The target is a DUF4298 domain-containing protein from Enterococcus.

Target sequence: MEDYRHIVEQEKTLNAYEVKLKELSQLLDFFEENRPGFQALMDYYTSEQRMHDLEDDHSGRLPEGLHRGVLSEDLIYNCYSDYREQSIRMLEIATHFFKEV

Starting antibody Fv, with heavy (HC) and light (LC) chains each numbered sequentially: VH: EVQLVESGGGLVQPGGSLRLSCAASGFTLSDYRMHWVRQAPGKGLEWVAYIRTGFSYTYYADSVKGRFTISADTSKNTAYLQMNSLRAEDTAVYYCARGGDYSSEYYSRGSYKDYWGQGTLVTVSS VL: DIQMTQSPSSLSASVGDRVTITCRASQSFFGLPAWYQQKPGKAPKLLIYSASFLASGVPSRFSGSRSGTDFTLTISSLQPEDFATYYCQQRDPGPWTFGQGTKVEIK

Backbone model:
């Protein structure tokens, strides 16, 4: 193969983008499809029901085996914060792309 | 047992640089949000920065943006604060801190406690 | 950015007194406020999280409440060991802020 390294390098870049764009599409599908679920989680975080559940937890009324990360102060908040920061990052990446056009 | 140990403080001239370390033990650093909070002599608490190593993002107070960089080395279970272009108003005790929550697989009975180091003094003076 | 305005800046009270410290956020925020206690030469210690819940090991004489952007820390019966400075904190995903502090002195 006489000195066609520039084609090989461009093909490698193309193939990498094809793979990553498929992966990105699947991730975006999740966020689009699960928007109501995320909203329900946010609504629960500030709800009277959550305050009630916290009281039950502090009183020892919740079953011992019940997973209750949603009752922690940080875990729902971290989820919200992580989502917000990645959304900003996506906007920055998209803005960069469109500024080149 | 969870412990946070700050180091790297000292005396530095205005315009100088220092790197603070926060060595963590008893937990995996990448599972948590790690913070730096400072307190100037006789003054209140001022939040400086945090790092969310699991999601590769950081956040900074306006007073330190562009001058300070927070980072982490998960292989050493250590967070860092690189402080450049230091000013007299950066003189403070610097604390590293971890929030009280741990991995979500099982959160026991509403028990919640934060963890702070003892602090390391940074003095910026000519 | 959100500013946390804390009052009073200092107070003197007798053992057994009810003490109330207030904190006001400059605007609404998503997270829930916290309260910290700090004694001279020591790191801050979390007292109240999620506006009203006691951190581990904190005595029941401490309580917190929220009304809109107003947050209150109450010590129902002040004890000698409560001599300290108290800070409120907000945890919006942007810059986190502390109030200026309230020094509680026992007379």
């Amino acid at each position: 193969m006489e000195d066609y390294r520039h084609i090989v390098e461009q093909e490698k870049t193309l193939n990498a983008y094809e793979v990553k764009l498929k992966e990105l599409s699947q991730l975006l599908d999740f966020f689009e499809e699960n928007r109501p679920g995320f909203q329900a989680l946010m609504d629960y975080y500030t709800s009277e029901q959550r305050m009630h559940d916290l009281e039950d937890d502090h009183s020892g009324r919740l079953p011992e085996g019940l997973h209750r990360g949603v009752l922690s102060e940080d875990l729902i908040y971290n989820c919200y914060s992580d989502y917000r920061e990645q959304s900003i990052r996506m906007l920055e990446i998209a803005t960069h792309f469109f500024k080149e056009v | 047992e969870v412990q946070l140990v700050e180091s790297g403080g000292g005396l530095v001239q205005p315009g100088g640089s220092l790197r603070l370390s926060c060595a963590a033990s008893g937990f995996t650093l990448s599972d948590y949000r790690m913070h730096w909070v400072r307190q100037a002599p006789g003054k209140g608490l001022e939040w400086v920065a945090y790092i969310r190593t699991g999601f590769s993002y950081t956040y900074y107070a306006d007073s330190v943006k562009g001058r300070f960089t927070i980072s982490a080395d998960t292989s050493k279970n250590t967070a860092y604060l690189q402080m450049n272009s230091l000013r007299a108003e950066d003189t403070a005790v610097y604390y590293c801190a971890r929030g009280g929550d741990y991995s979500s697989e099982y959160y026991s009975r509403g028990s919640y406690k934060d963890y702070w180091g003892q602090g390391t003094l940074v003095t910026v003076s000519s | 950015d959100i500013q946390m305005t804390q009052s009073p800046s200092s107070l003197s009270a007798s053992v057994g007194d009810r003490v109330t410290i207030t904190c006001r956020a400059s605007q609404s925020f998503f997270g829930l406020p916290a309260w910290y206690q700090q004694k001279p030469g020591k790191a801050p210690k979390l007292l109240i999280y999620s506006a009203s819940f006691l951190a581990s090991g904190v005595p029941s004489r401490f309580s917190g409440s929220r009304s809109g952007t107003d947050f209150t820390l109450t010590i129902s019966s002040l004890q000698p060991e409560d001599f300290a400075t108290y800070y409120c904190q907000q945890r919006d995903p942007g810059p986190w802020t502390f109030g200026q502090g309230t020094k509680v002195e026992i007379k």

None of these binders has been made or assayed, and all structures and binding effects are computed.

## Round 1: HC 52, 104 and 105

With HC R52S, S104W and E105N, the binder is predicted to bind more loosely than its parent, the best design so far. In the parent, HC Arg52 forms a salt bridge with target Asp82, HC Ser104 rests against target Leu75, and HC Glu105 has no stable partner. The variant cannot be placed reliably, though losing the salt bridge is a plausible cause.

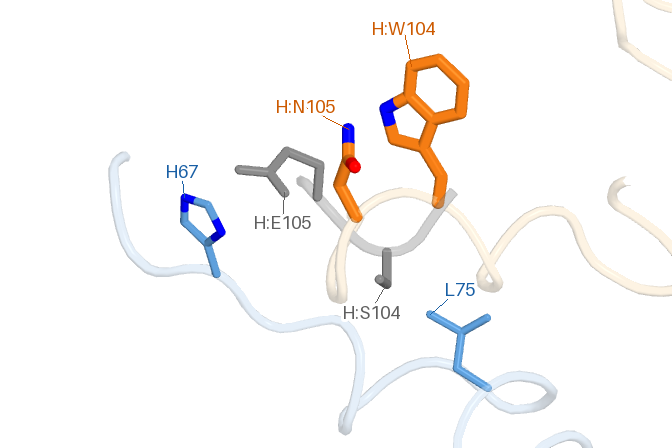
HC S104W and E105N, overlaid on the parent's pose near target His67 and Leu75, with old side chains gray, new ones orange and target residues blue. Dashes in these pictures mark polar contacts in a single prediction; a bond that most other predictions lack is treated as absent in the text.

## Round 2: HC 55, 101 and 109

Put simply, HC F55E, D101Y and R109Y are expected to loosen the binder's hold. They replace a ring lying against target Asp82, an aspartate bonded to the backbone of target Asp74, and an arginine paired with target Glu64. No dependable pose emerges, but HC Glu55 might repel target Asp82.

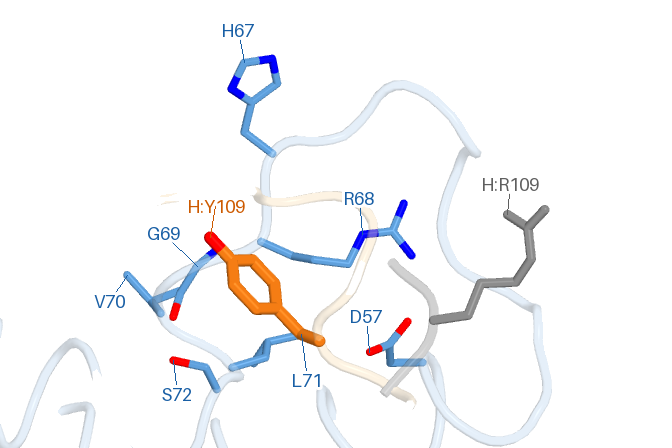
HC R109Y, overlaid on the parent's pose near target Asp57 and His67 through Ser72.

## Round 3: LC 50 and 52

On this prediction, LC S50G and S52G would leave binding about the same. The serines only graze the target, around Arg50, Met51 and Glu73, and the glycines do little there either, so these hydroxyls appear dispensable in this parent.

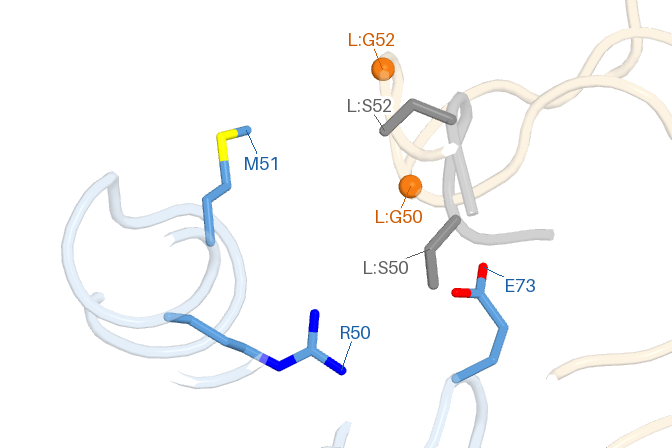
LC S50G and S52G with target Arg50, Met51 and Glu73.

## Round 4: LC 30 and 93

In simulations, the LC F30D and P93W variant is predicted to bind about as favorably as the parent. LC Phe30 sits among target Met42, Tyr45, Tyr77 and Tyr80, whereas aspartate reaches only Thr46. LC Trp93 keeps the proline's contacts with target Tyr77 and Tyr80 and adds Tyr45, so one aromatic ring may compensate for the other.

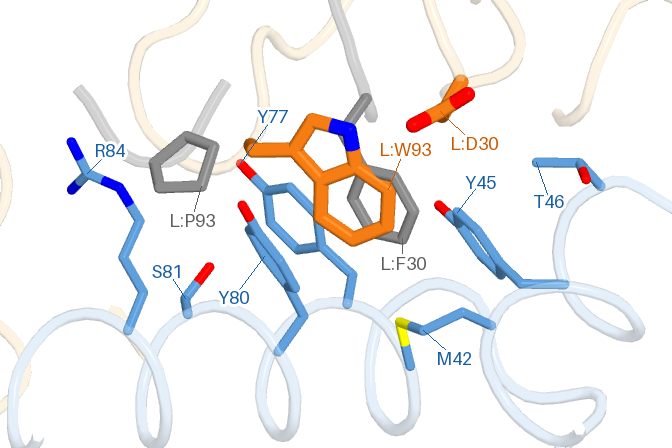
LC F30D and P93W with target Met42, Tyr45, Thr46, Tyr77 and Tyr80.

## Round 5: HC 104 and 110

With HC S104W and G110A, predicted binding is essentially unchanged. Despite its size, the tryptophan only brushes target Leu75, and the alanine loses the glycine's backbone hydrogen bond to target Asp57. Tolerance of S104W here points to R52S or E105N as the likelier liability in round 1.

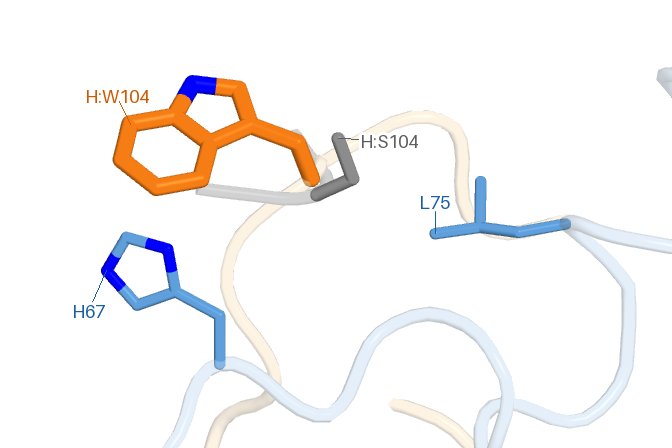
HC S104W with target His67 and Leu75.

## Round 6: HC 59 and LC 50

HC Y59N and LC S50H are expected to leave the binder holding much as before. The asparagine gives up the tyrosine's contact with target Glu85, while the histidine, longer than serine, meets target Leu54 and hydrogen-bonds to Glu73. These gains and losses may cancel.

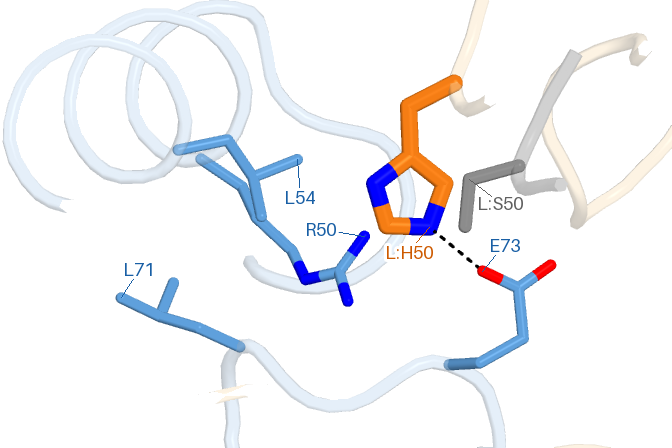
LC S50H with target Arg50, Leu54, Leu71 and Glu73.

## Round 7: LC 31 and 54

On this prediction, LC G31Y and L54Y would make little difference. LC Tyr31 gains contact with target Tyr45, but neighboring LC Phe30 loses target Tyr77 and Tyr80, suggesting a trade within one aromatic patch. LC position 54 goes from skimming target His58 to having no regular partner.

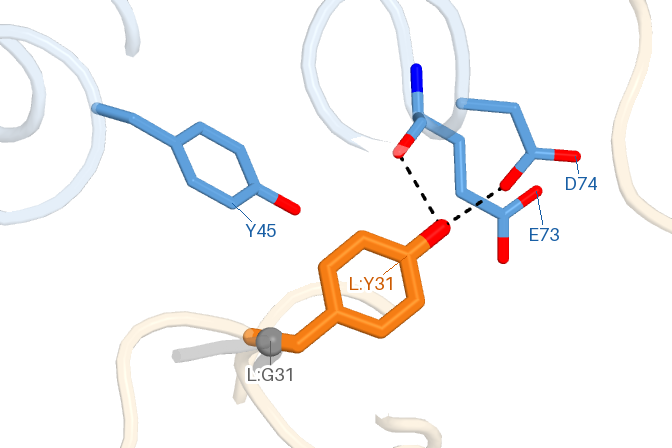
LC G31Y with target Tyr45, Glu73 and Asp74, the parent overlaid on the new pose.

## Round 8: HC 59 and 99

In simulations, the HC Y59H and G99L variant is predicted to bind more favorably than the parent. Where tyrosine only leaned on target Glu85, histidine forms a hydrogen bond, a good match for a carboxylate. HC Leu99 makes no lasting target contact, although HC Tyr57 now lies against target Ser81 and LC Trp96 against target Tyr77. Neither mutation can be credited alone, and both are carried forward.

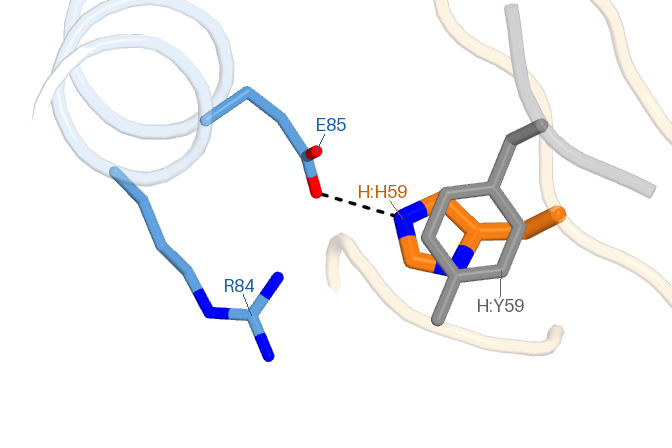
HC Y59H with target Arg84 and Glu85.

## Round 9: HC 55, LC 30 and LC 50

With HC F55E, LC F30L and LC S50G, predicted binding is far looser. The mutations remove the rings facing target Asp82 and the target's tyrosine patch, along with a hydrogen bond that LC Ser50 makes to target Glu73 in this parent. As in round 2, a variant carrying F55E has no reliable pose, which is consistent with repulsion from target Asp82.

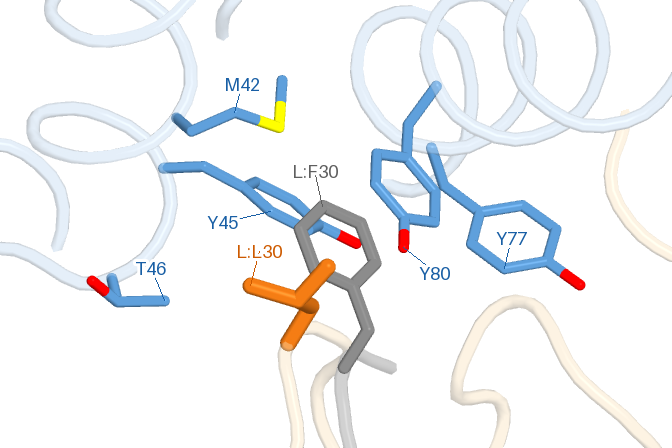
LC F30L with target Met42, Tyr45, Thr46, Tyr77 and Tyr80.

## Round 10: HC 102 and 105

HC Y102Q and E105Y are expected to leave the binder's grip about as it was. Glutamine settles against target Asp74, which tyrosine only grazed, while HC position 105 loses its hydrogen bond to target His67. New backbone bonds from HC Asp101 to target Glu73 and Asp74 may offset that loss.

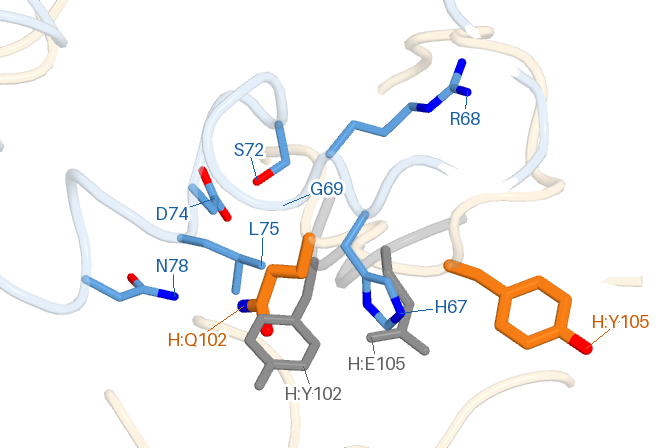
HC Y102Q and E105Y with target His67, Asp74, Leu75 and Asn78.

## Round 11: HC 104 and 112

On this prediction, HC S104T and Y112E would scarcely alter binding. HC position 104 is marginal with either residue. HC Glu112 abandons the tyrosine's contact with target Glu73 and approaches the like-charged Asp57, while HC Arg109 loses contacts. These changes look unfavorable and do not explain the neutral result.

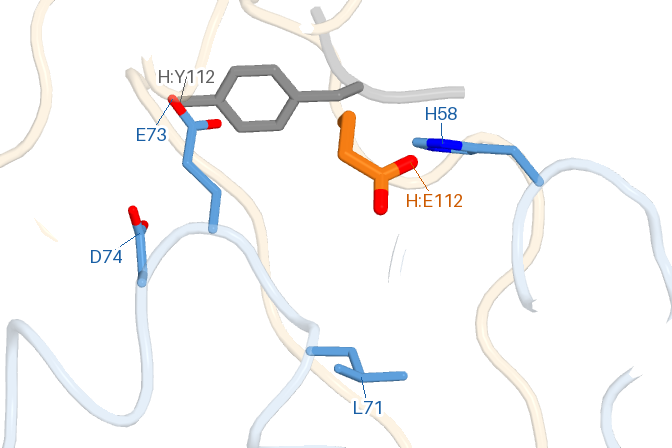
HC Y112E with target His58, Leu71, Glu73 and Asp74.

## Round 12: HC 105 and LC 96

In simulations, the HC E105K and LC W96L variant roughly matches the parent in predicted binding. The lysine loses the glutamate's hydrogen bond to target His67, and the leucine loses the tryptophan's bond and close fit to target Tyr77. Neither seems essential, though HC Asp101 may compensate by settling against target Ser72 and Glu73.

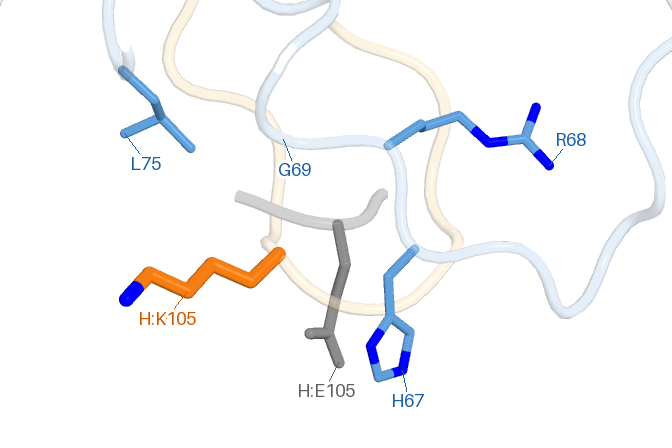
HC E105K with target His67, Arg68, Gly69 and Leu75.

## Round 13: HC 57 and LC 31

With HC Y57K and LC G31V, the binder is predicted to bind far more loosely. The parent's HC Tyr57 hydrogen-bonds to target Ser81 and Asp82 and lies against both, as well as Glu85; LC Gly31 merely skims target Tyr77. The variant's pose is unresolved. A positive charge apparently cannot replace the tyrosine, though valine could also strain the LC loop.

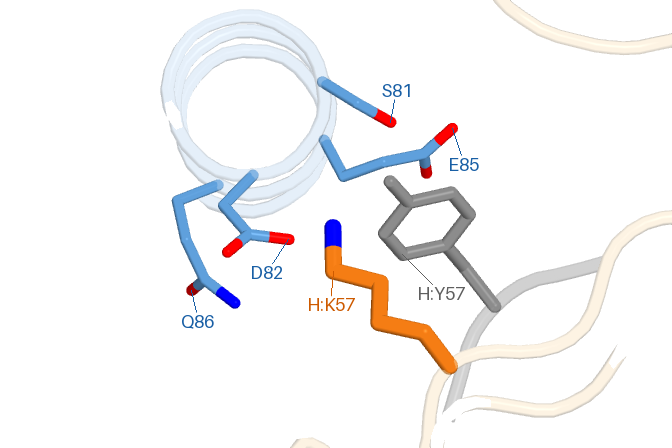
HC Y57K with target Ser81, Asp82, Glu85 and Gln86.

## Round 14: HC 58 and 114

Put simply, HC T58S and D114H are expected to tighten the binder's hold. HC position 58 stays clear of the target, but HC His114, unlike the aspartate, touches and hydrogen-bonds to target Glu73. Exchanging an acid for a donor plausibly suits this acidic loop. LC Arg91 also regains a salt bridge with target Asp74, and the HC Phe55 backbone bonds to target Gln86. Both mutations enter the parent.

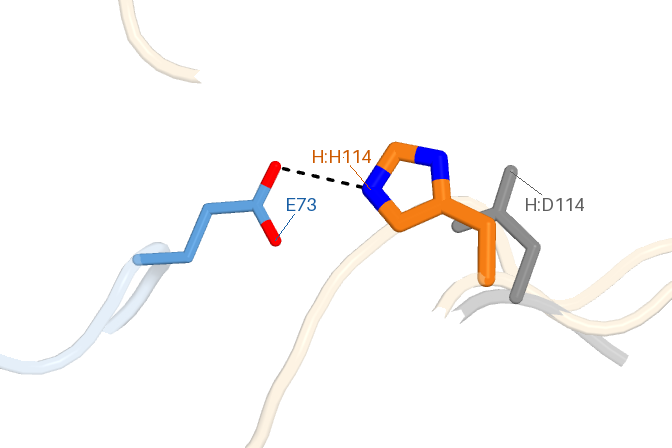
HC D114H with target Glu73.

## Round 15: HC 55, 57 and 101

On this prediction, HC F55H, Y57M and D101N would weaken binding. The histidine retains little of the phenylalanine's contact with target Asp82 and loses the bond to Gln86. The methionine touches target Glu85 but lacks the tyrosine's hydrogen bonds, and HC Asn101 shifts its bonding from target Asp74 to Glu73. The poorer fit around target Asp82 is a likely cause.

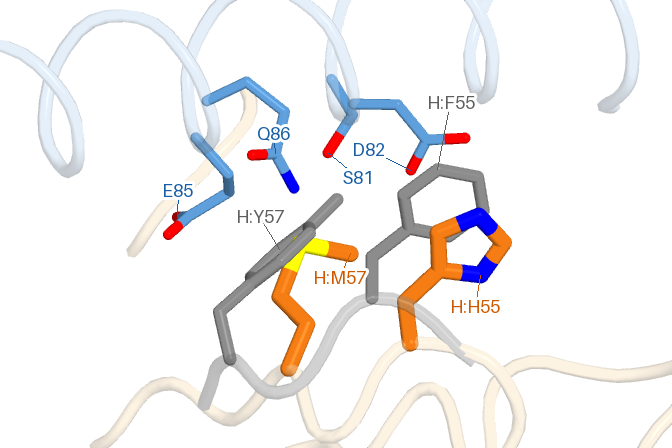
HC Y57M and F55H with target Ser81, Asp82, Glu85 and Gln86.

## Round 16: HC 57, HC 104 and LC 32

In simulations, the variant with HC Y57E, HC S104Y and LC L32P is predicted to bind far less favorably than the parent. HC Glu57 loses the tyrosine's hydrogen bonds and brings negative charge close to target Asp82 and Glu85, probably a costly combination. HC position 104 remains unengaged, while LC Pro32 exchanges the leucine's contact with target Tyr45 for Glu73 and Tyr77.

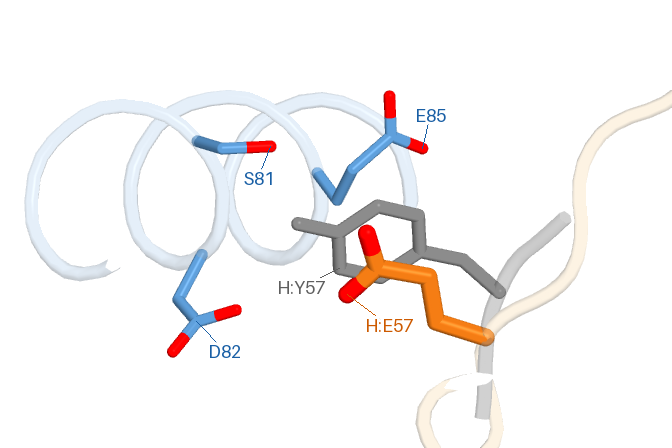
HC Y57E with target Ser81, Asp82 and Glu85.

## Round 17: HC 33, HC 57 and LC 93

With HC R33N, HC Y57F and LC P93G, predicted binding is much looser. Phenylalanine, lacking a hydroxyl, keeps target Glu85 but loses Ser81 and Asp82. HC Asn33 still bonds to target Asn78 but no longer reaches Tyr77. LC Gly93 trades the proline's fit against target Tyr77, Tyr80 and Ser81 for a backbone bond to Tyr77. Any of these losses could contribute.

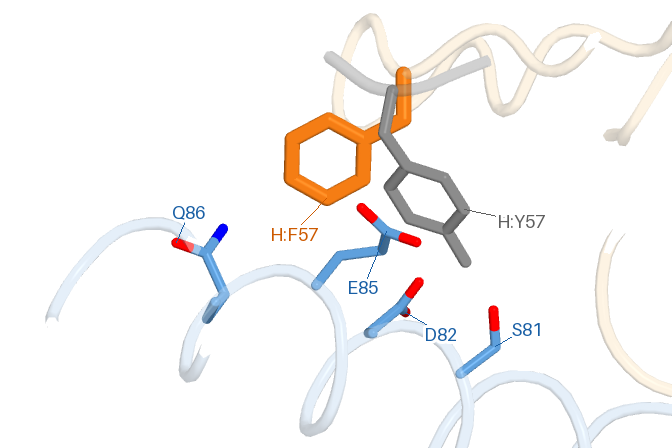
HC Y57F with target Ser81, Asp82, Glu85 and Gln86.

## Round 18: HC 109, HC 112 and LC 32

HC R109P, HC Y112P and LC L32I are expected to make the binder hold more tightly. HC Pro109 gives up the arginine's contacts with target Asp57 and His58, and HC Pro112 keeps only Glu73 among the tyrosine's partners. LC Ile32 stays against target Tyr45, while LC Phe53 gains target Glu55 and LC Arg91 nestles against target Glu73 and Tyr77. The contacts do not clearly explain the gain, though prolines may stiffen CDR-H3 favorably. All three mutations are kept.

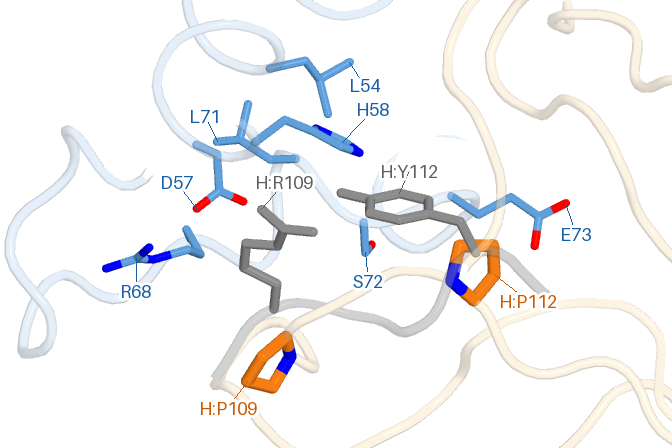
HC R109P and Y112P with target Leu54, Asp57, His58, Leu71, Ser72 and Glu73.

## The resulting design

The best design carries HC T58S, Y59H, G99L, R109P, Y112P and D114H, with LC L32I. Its predicted binding is far better than that of the starting design, with moderate confidence in the modelled interface.

Final sequence: VH: EVQLVESGGGLVQPGGSLRLSCAASGFTLSDYRMHWVRQAPGKGLEWVAYIRTGFSYSHYADSVKGRFTISADTSKNTAYLQMNSLRAEDTAVYYCARLGDYSSEYYSPGSPKHYWGQGTLVTVSS VL: DIQMTQSPSSLSASVGDRVTITCRASQSFFGIPAWYQQKPGKAPKLLIYSASFLASGVPSRFSGSRSGTDFTLTISSLQPEDFATYYCQQRDPGPWTFGQGTKVEIK

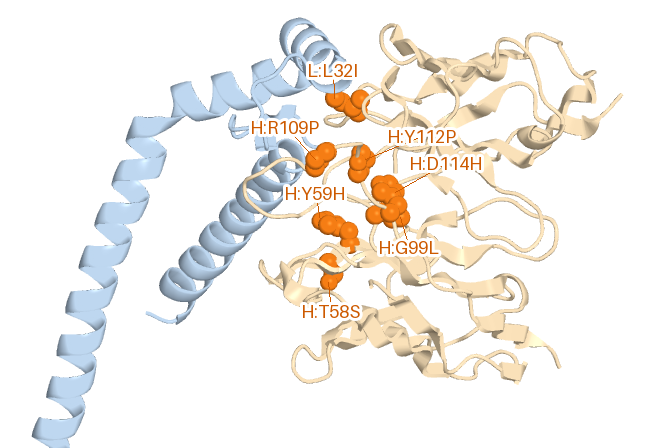
The final complex, with the target pale blue, the binder pale orange and mutated side chains as orange spheres.

## What the target favors

Along the target helix bearing Asn78, Ser81, Asp82 and Glu85, the predictions favor hydrogen-bond donors and aromatic rings: HC Arg33, Arg52, Phe55, Tyr57 and His59. Tyrosine at HC 57 supplies both. Every variant replacing it fares worse, although each carries other mutations too.

At the loop containing target Glu73 and Asp74, the favored partners are positive or hydrogen-bonding side chains, namely LC Arg91 and HC His114. The patch around target Tyr45, Tyr77 and Tyr80 suits nonpolar residues such as LC Phe30, Ile32 and Pro93, with some room for exchange. LC Phe53 covers target Met51 and Leu54, and LC Tyr49 bonds to target His58.

HC 104 and 105 appear permissive, and added bulk there brings no evident benefit. The predictions argue chiefly against acidic residues at HC 55 or 57 and against giving up the side chains that engage target Asp82.